A nanobody against an archaeal winged helix-turn-helix protein

The starting design is a 123-residue nanobody modelled against a largely helical surface of an archaeal ArnR1-like winged helix-turn-helix domain-containing protein. All structures and outcomes here are computed predictions, untested by experiment.

Target sequence: MNNRRTQYEIYWEILTYCNTPRSITQIIQRCNLNSKIGQEHVDFLVLKGYLEKTLEKERFLFTTTSAAKGYVEIFMKLYLELFQNSPEFKL

Starting design: EVQLVESGGGLVQPGGSLRLSCAASGFILEFTLMSWVRQAPGKGLEWIGRIFTPELIGYNPSLKSLVTISRDNSKNTLYLQMNSLRAEDTATYYCARLLFFGLGGGDIGADYWGQGTTVTVSS

Predicted complex (target, then binder):
């Protein structure tokens, strides 16, 4: 279970995953979220302007916007600072 | 559909330079952690470097003096500049898209690879 993540880490996961348009089902499955929690996070990120909601082939897709750039960069910098020299980090 | 297409490889003399390109489609390169990796004939994969922004680039220390990674967001294209090439730099060069599989150390992996471009350094 992923309950050790803060909601801010979950936002980061969603925003990096949505660098490709994704459905709510894909987001929930990829980020290991309860569907209610996942929808609430996605709705918040859309309201914030960090995700763009579009309709394609009768379903909604979500794509990360340039407004999220600062948020994603801050977390990526922190993550890389901690883990880029780890022996487990092979790429 | 996600695609990565490397180009710019070829035959070069020792001491020469090449710039490799990785054209990305189906995703926004600007929000993606990308990696350059090479594989010499009969050898395993060797990490070259990774980029998220021009300010967040990490290099393999053994190659840092020889390579520079950059990108052009308007063309959704990643570049690898290689200088002072040696015979040992003969390899197939790949770009890869990295995704997180979860939070924590070592939870990054490549979910898509390009087909590669071959660099041959020979007299």
């Amino acid at each position: 279970m992923n309950n050790r993540r803060t909601q801010y880490e979950i936002y980061w996961e969603i925003l990096t995953y949505c660098n490709t348009p994704r459905s709510i089902t894909q987001i929930i499955q990829r980020c290991n979220l309860n569907s209610k929690i996942g929808q609430e996070h996605v709705d918040f990120l859309v309201l914030k302007g960090y995700l763009e909601k579009t309709l394609e082939k009768e379903r909604f897709l979500f794509t990360t916007t340039s407004a999220a750039k600062g948020y994603v960069e801050i977390f990526m910098k922190l993550y890389l600072e901690l883990f880029q020299n780890s022996p487990e980090f092979k790429l | 559909e996600v695609q990565l297409v490397e180009s710019g490889g070829g035959l070069v003399q020792p001491g020469g330079s090449l710039r490799l390109s990785c054209a990305a489609s189906g995703f926004i390169l600007e929000f993606t952690l990308m990696s350059w990796v090479r594989q010499a004939p009969g050898k395993g994969l060797e990490w070259i470097g990774r980029i998220f922004t021009p300010e967040l680039i990490g290099y393999n220390p053994s190659l840092k003096s020889l390579v520079t990674i950059s990108r052009d967001n308007s063309k959704n294209t990643l570049y690898l500049q290689m200088n002072s090439l040696r015979a040992e730099d003969t390899a197939t060069y790949y770009c890869a898209r990295l995704l997180f599989f979860g939070l924590g150390g070592g939870d990054i992996g490549a979910d898509y690879w390009g087909q590669g471009t071959t660099v041959t350094v020979s007299s």

Numbering runs sequentially along each chain and follows no antibody scheme. The binder's CDR1 loop meets target Asn19, Thr20 and the stretch from Thr64 to Lys69, while CDR2 lies along the helix bearing Val72, Glu73 and Met76. CDR3 reaches target Trp12, Arg30 and Tyr79, and two framework tryptophans touch the target's last residue, Leu91. Each step makes replacements in the parent sequence, meaning the best binder design so far.

1. Is a variant with threonine in place of Phe27, arginine in place of Phe52 and tyrosine in place of Gly109 an improvement or a regression? A predicted regression, so the parent sequence stays. In the parent, Phe27 rests on target Thr20, Phe52 covers Val72, Glu73 and Met76, and Gly109 grazes Leu91. The variant has no reliable placement. Putting a charge on a partly nonpolar patch may be costly, but no single replacement can be blamed.

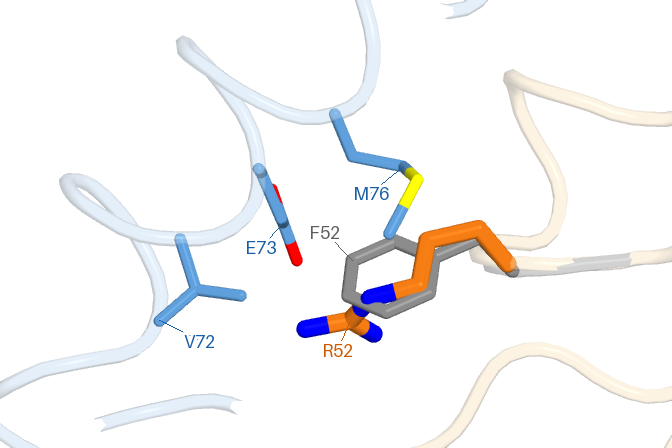
Arginine (orange) in place of Phe52 (gray), overlaid on the parent's pose, with target Val72, Glu73 and Met76 (blue). Dashes in these pictures mark polar contacts in a single prediction; some don't hold up in repeat predictions, and the text doesn't count them.

2. Is the binder worse with isoleucine in place of Thr53, asparagine in place of Phe100 and isoleucine in place of Leu103? Yes, it is predicted to bind worse, and none is kept. Thr53 originally meets target Glu73, Phe100 sits against Trp12, Thr16, Met76 and Tyr79, and Leu103 touches Arg5, Glu9 and Trp12. The new contacts are uncertain, though a small, polar asparagine seems unlikely to cover what the phenyl ring does.

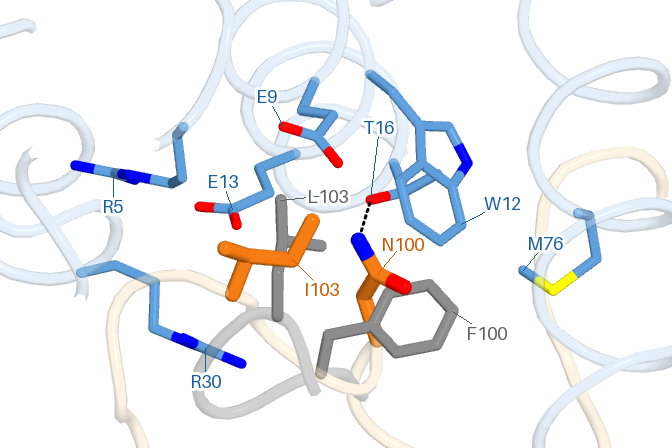
Isoleucine in place of Leu103 and asparagine in place of Phe100, with target Glu9, Trp12, Thr16 and Met76.

3. With isoleucine in place of Gly104, should we expect the binder to improve? No, expect no meaningful change, and glycine stays. This CDR3 position trades glancing contact with target Tyr79 and Phe83 for an equally faint touch on Arg4. A hydrophobic side chain probably earns little when it buries so little surface.

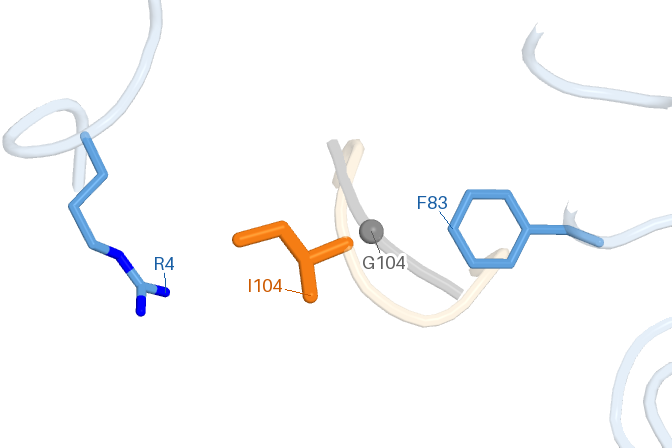
Isoleucine in place of Gly104, with target Arg4 and Phe83.

4. What happens to binding with methionine in place of Arg50, tryptophan in place of Phe100 and phenylalanine in place of Ile108? Predicted binding weakens, and the parent sequence stands. Arg50 lies against target Phe89 and hydrogen-bonds to the Leu91 backbone, a bond methionine cannot reproduce. The larger rings might also crowd the area around target Tyr79, but the variant cannot be placed well enough to tell.

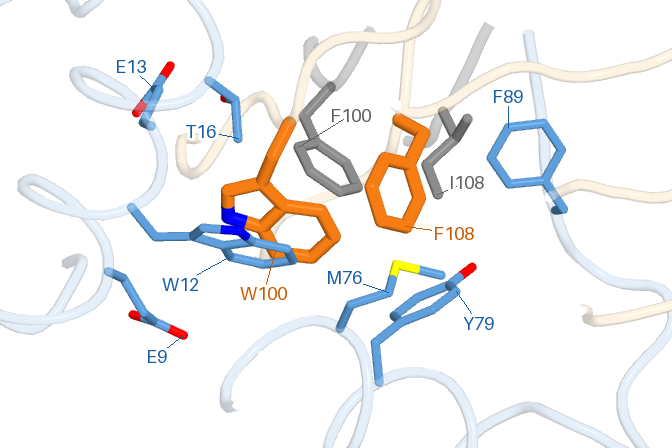
Tryptophan in place of Phe100 and phenylalanine in place of Ile108, with target Trp12, Met76, Tyr79 and Phe89.

5. Do methionine in place of Phe27 and tryptophan in place of Leu103 make an improvement or a regression? Neither; the variant is predicted to perform on par and is set aside. Tryptophan leaves target Arg5, keeps Glu9 and Trp12, and reaches a hydrophobic patch of Phe75, Leu78, Tyr79, Leu82 and Phe83. Methionine loses the contact with target Thr20. A gain and a loss may cancel, or both may be small.

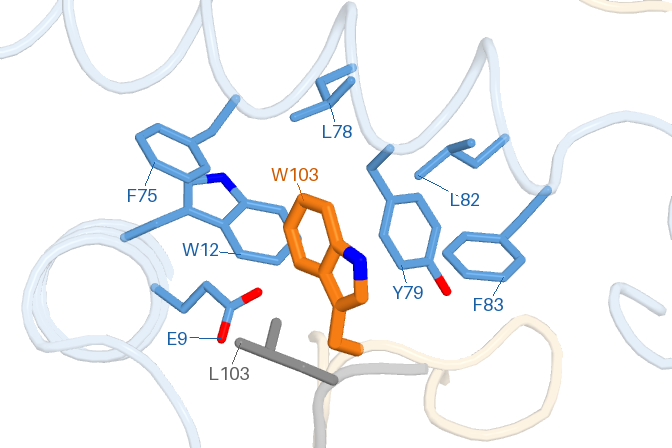
Tryptophan in place of Leu103, with target Trp12, Phe75, Leu78, Tyr79, Leu82 and Phe83.

6. Does tyrosine in place of Gly104 make a worse binder? No, modelled binding is about the same, and the parent sequence is retained. Where glycine skims target Tyr79 and Phe83, tyrosine only brushes Glu9. Together with the isoleucine result, this suggests a position at the rim of the interface.

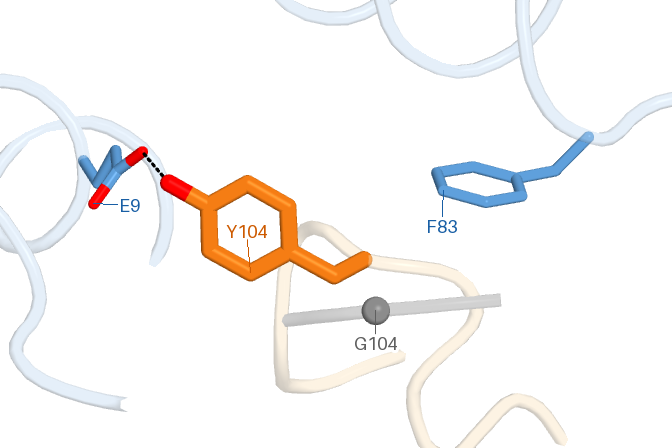
Tyrosine in place of Gly104, with target Glu9 and Phe83.

7. Should valine in place of Ile108 improve the binder? No, expect essentially no change, so isoleucine remains. Both side chains lean on target Tyr79 and Phe89. Valine is one carbon smaller but similarly branched and nonpolar, which apparently suffices.

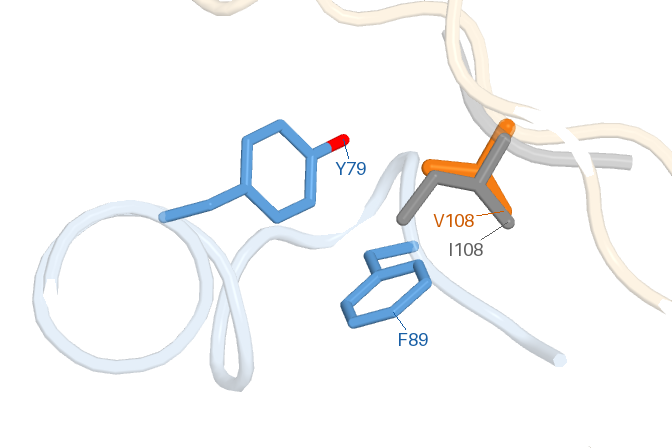
Valine in place of Ile108, with target Tyr79 and Phe89.

8. What follows from leucine in place of Ile28, phenylalanine in place of Leu103 and tyrosine in place of Asp107? Predicted binding becomes stronger, and all three enter the parent sequence. Leu28 preserves the backbone hydrogen bond with target Asn19. Phe103 gives up target Arg5 for the patch from Phe75 to Phe83, while keeping Glu9 and Trp12. Tyr107 rests on target Glu88, whereas aspartate only grazes Tyr79. Elsewhere, binder Phe31 leaves target Ser66. Covering the patch plausibly helps, but tryptophan reaches the same residues in step 5 without a net gain, so the credit belongs to the set.

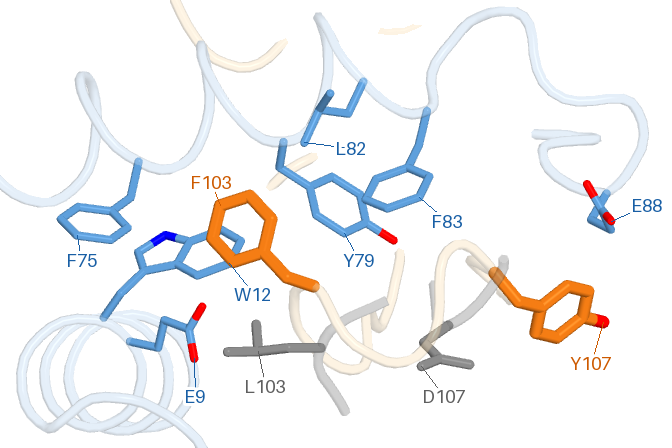
Phenylalanine in place of Leu103 and tyrosine in place of Asp107, with target Trp12, Phe75, Tyr79, Phe83 and Glu88.

9. Is phenylalanine in place of Arg50, with tryptophan in place of Phe52, an advance or a setback? A large predicted setback, and both are dropped. No dependable bound arrangement emerges. As in step 4, the side chain that bonds to the backbone of target Leu91 is gone, and tryptophan may also be too bulky for the site on Val72, Glu73 and Met76.

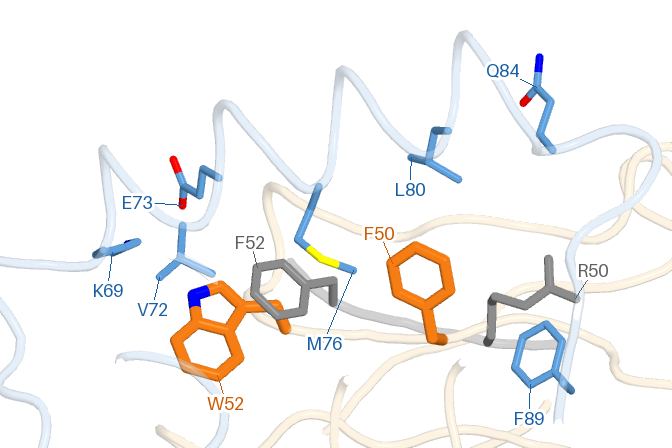
Phenylalanine in place of Arg50 and tryptophan in place of Phe52, with target Val72, Glu73, Met76 and Phe89.

10. Is binding worse with tyrosine in place of Phe27, threonine in place of Tyr107 and glutamine in place of Gly109? Yes, it is computed to be worse, so the parent sequence holds. Position 27 loosens from target Thr20, position 107 leaves Glu88, and position 109 loses its faint touch on Leu91. Binder Leu28 and Thr32 also lose their hydrogen bonds to target Asn19. New packing against target Asn19, Ser66 and Lys90 apparently fails to compensate.

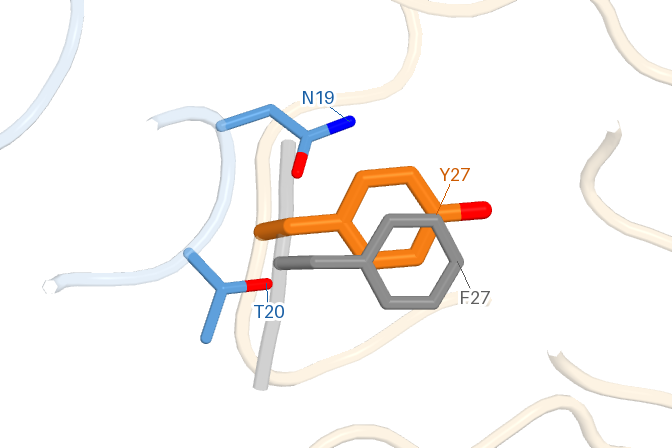
Tyrosine in place of Phe27, with target Asn19 and Thr20.

11. Should we expect a gain from methionine in place of Phe52, tryptophan in place of Leu99 and isoleucine in place of Phe100? No, expect a steep decline; nothing carries forward. Leu99 hardly reaches target Arg30, but the phenylalanines are well seated and both touch Met76. Losing both rings is a plausible cause, although the variant's position is too uncertain to confirm it.

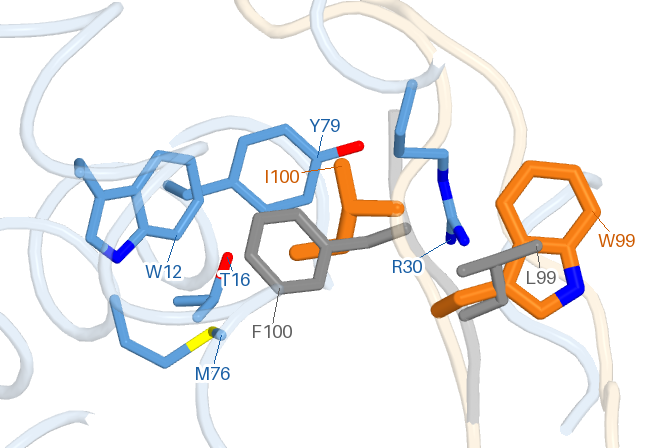
Isoleucine in place of Phe100 and tryptophan in place of Leu99, with target Trp12, Thr16, Arg30 and Met76.

12. How does binding respond to leucine in place of Phe31 and alanine in place of Thr32? It is predicted to strengthen, and the pair joins the parent sequence. Leu31 keeps target Thr64 and Lys69 and exchanges Thr65 for Asn19. Alanine gives up threonine's hydrogen bond to that asparagine. Binder Phe27 shifts from target Thr20 to Asn19, and the backbone of binder Leu28 bonds to Asn19 in a different way. Smaller side chains may let CDR1 settle better, even though binder Glu55 now nears the like-charged target Glu73.

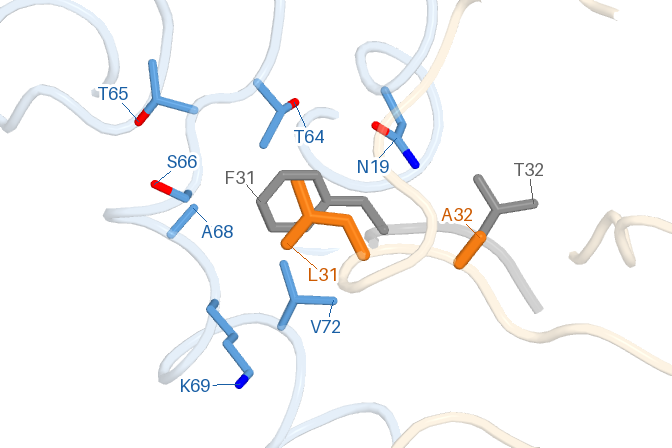
Leucine in place of Phe31 and alanine in place of Thr32, with target Asn19, Thr64, Thr65 and Lys69.

13. Is proline in place of Leu31 an improvement or a regression? A large predicted regression, so leucine stays. Leucine contacts target Asn19, Thr64 and Lys69, while the proline variant finds no convincing fit. Proline restricts the backbone and lacks an amide hydrogen, so it may distort CDR1 as well as remove packing.

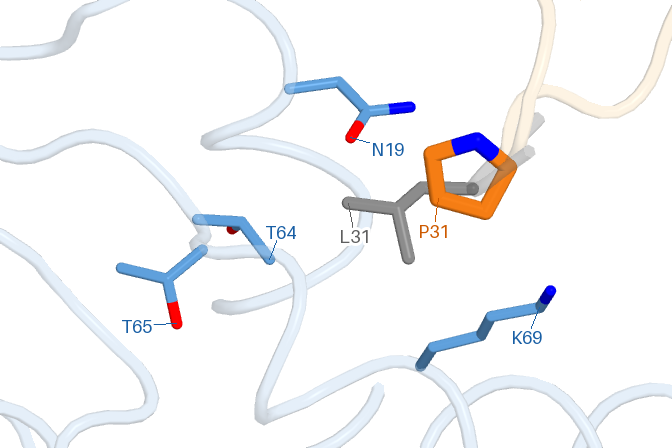
Proline in place of Leu31, with target Asn19, Thr64, Thr65 and Lys69.

14. Is the binder worse with aspartate in place of Leu99? No, it is predicted to bind better, and this becomes the parent sequence. Leucine simply lies against target Arg30, whereas aspartate forms a salt bridge with it. Because the replacement comes alone, the gain is its own, most likely through the pairing of opposite charges.

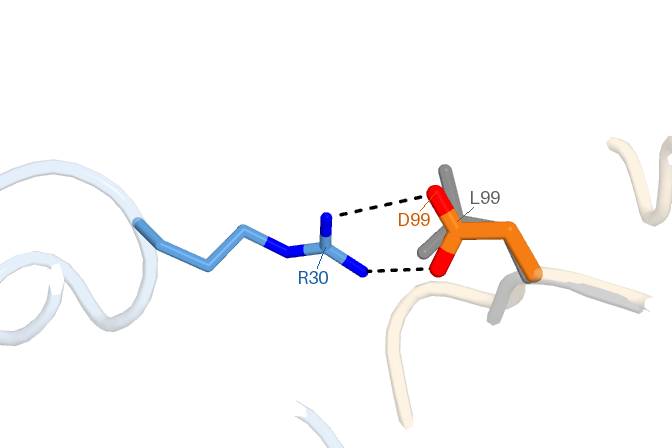
Aspartate in place of Leu99, with target Arg30.

15. Would we expect tryptophan in place of Ile108 to help? No, expect a decline, and isoleucine is kept. In this parent, Ile108 has no consistent target contact, and tryptophan reaches Tyr79 and Phe89. However, binder Phe100 loses target Thr16 and its backbone hydrogen bond to Arg30, while binder Phe101 moves from Arg30 to Trp12 and Glu13. This disturbance of CDR3 seems to outweigh both the added packing and a new hydrogen bond from binder Glu30 to target Ser66.

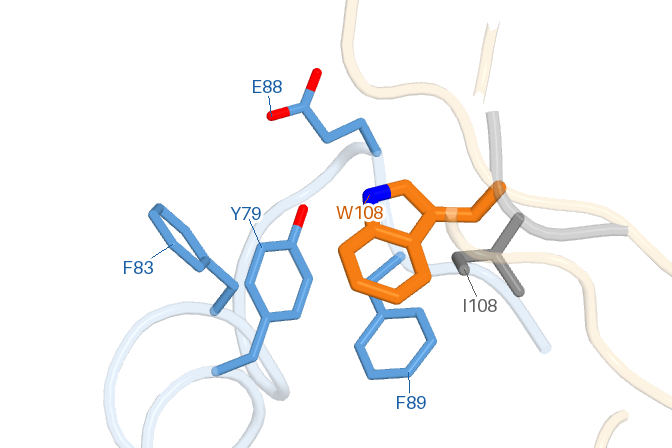
Tryptophan in place of Ile108, with target Tyr79, Phe83, Glu88 and Phe89.

16. What is the effect of tryptophan in place of Asp99, aspartate in place of Tyr107 and tryptophan in place of Ile108? Modelled binding becomes weaker, and the parent sequence is unchanged. The salt bridge to target Arg30 disappears, as does a now faint contact between position 107 and target Glu88. Trp108 meets target Glu88 and Phe89, and binder Trp47 bonds to the Leu91 backbone. Yet binder Phe100 again loses Thr16 and its bond to Arg30, suggesting that bulk at 108 unsettles the loop.

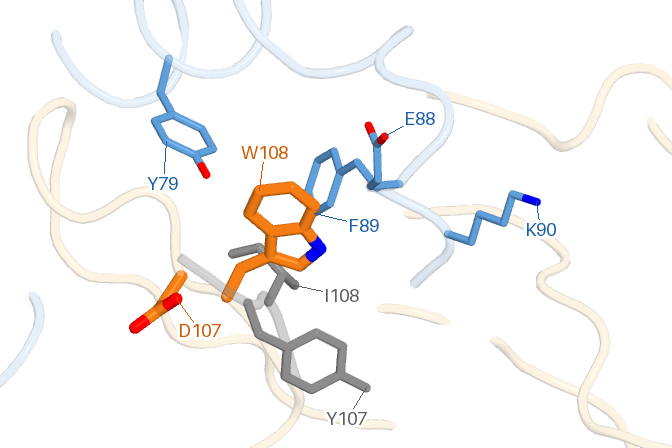
Tryptophan in place of Ile108 and aspartate in place of Tyr107, with target Tyr79, Glu88, Phe89 and Lys90.

The best design overall comes from step 14 and carries Leu28, Leu31, Ala32, Asp99, Phe103 and Tyr107. It is predicted to bind far better than the start, and its interface is modelled with confidence.

Final design: EVQLVESGGGLVQPGGSLRLSCAASGFLLELALMSWVRQAPGKGLEWIGRIFTPELIGYNPSLKSLVTISRDNSKNTLYLQMNSLRAEDTATYYCARLDFFGFGGGYIGADYWGQGTTVTVSS

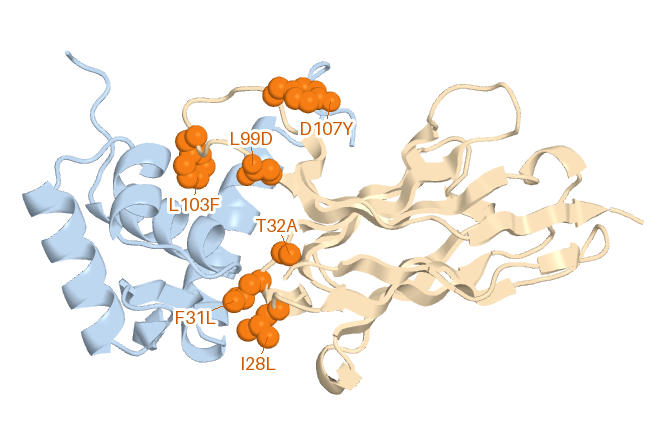
The final complex, with the target pale blue, the binder pale orange and side chains that differ from the start as orange spheres.

Against this target, the predictions favor aromatic side chains on the helical face. Binder Phe52 covers target Val72, Glu73 and Met76, Phe100 sits against Trp12, Thr16, Met76 and Tyr79, and Phe103 spans the patch from Phe75 to Phe83. Binder Arg50 holds the target's tail at Phe89 and Leu91, alongside binder Trp47, Leu98 and Trp113. The case for these positions rests on modelled contacts and combined replacements, so their individual worth is inferred.

Around that core, the predictions favor an acidic side chain at binder position 99, facing target Arg30. They also favor a CDR1 with leucine at 31 and alanine at 32 that keeps its backbone bond to target Asn19 and the salt bridge from binder Glu30 to target Lys69. Binder position 104 tolerates larger residues without benefit, and a modest branched side chain suits 108.

The predictions argue against proline at 31, tryptophan at 108, and combinations that remove binder Arg50, Phe52 or Phe100. Added contact appears to be a poor trade when it pulls a loop from the partners it already has.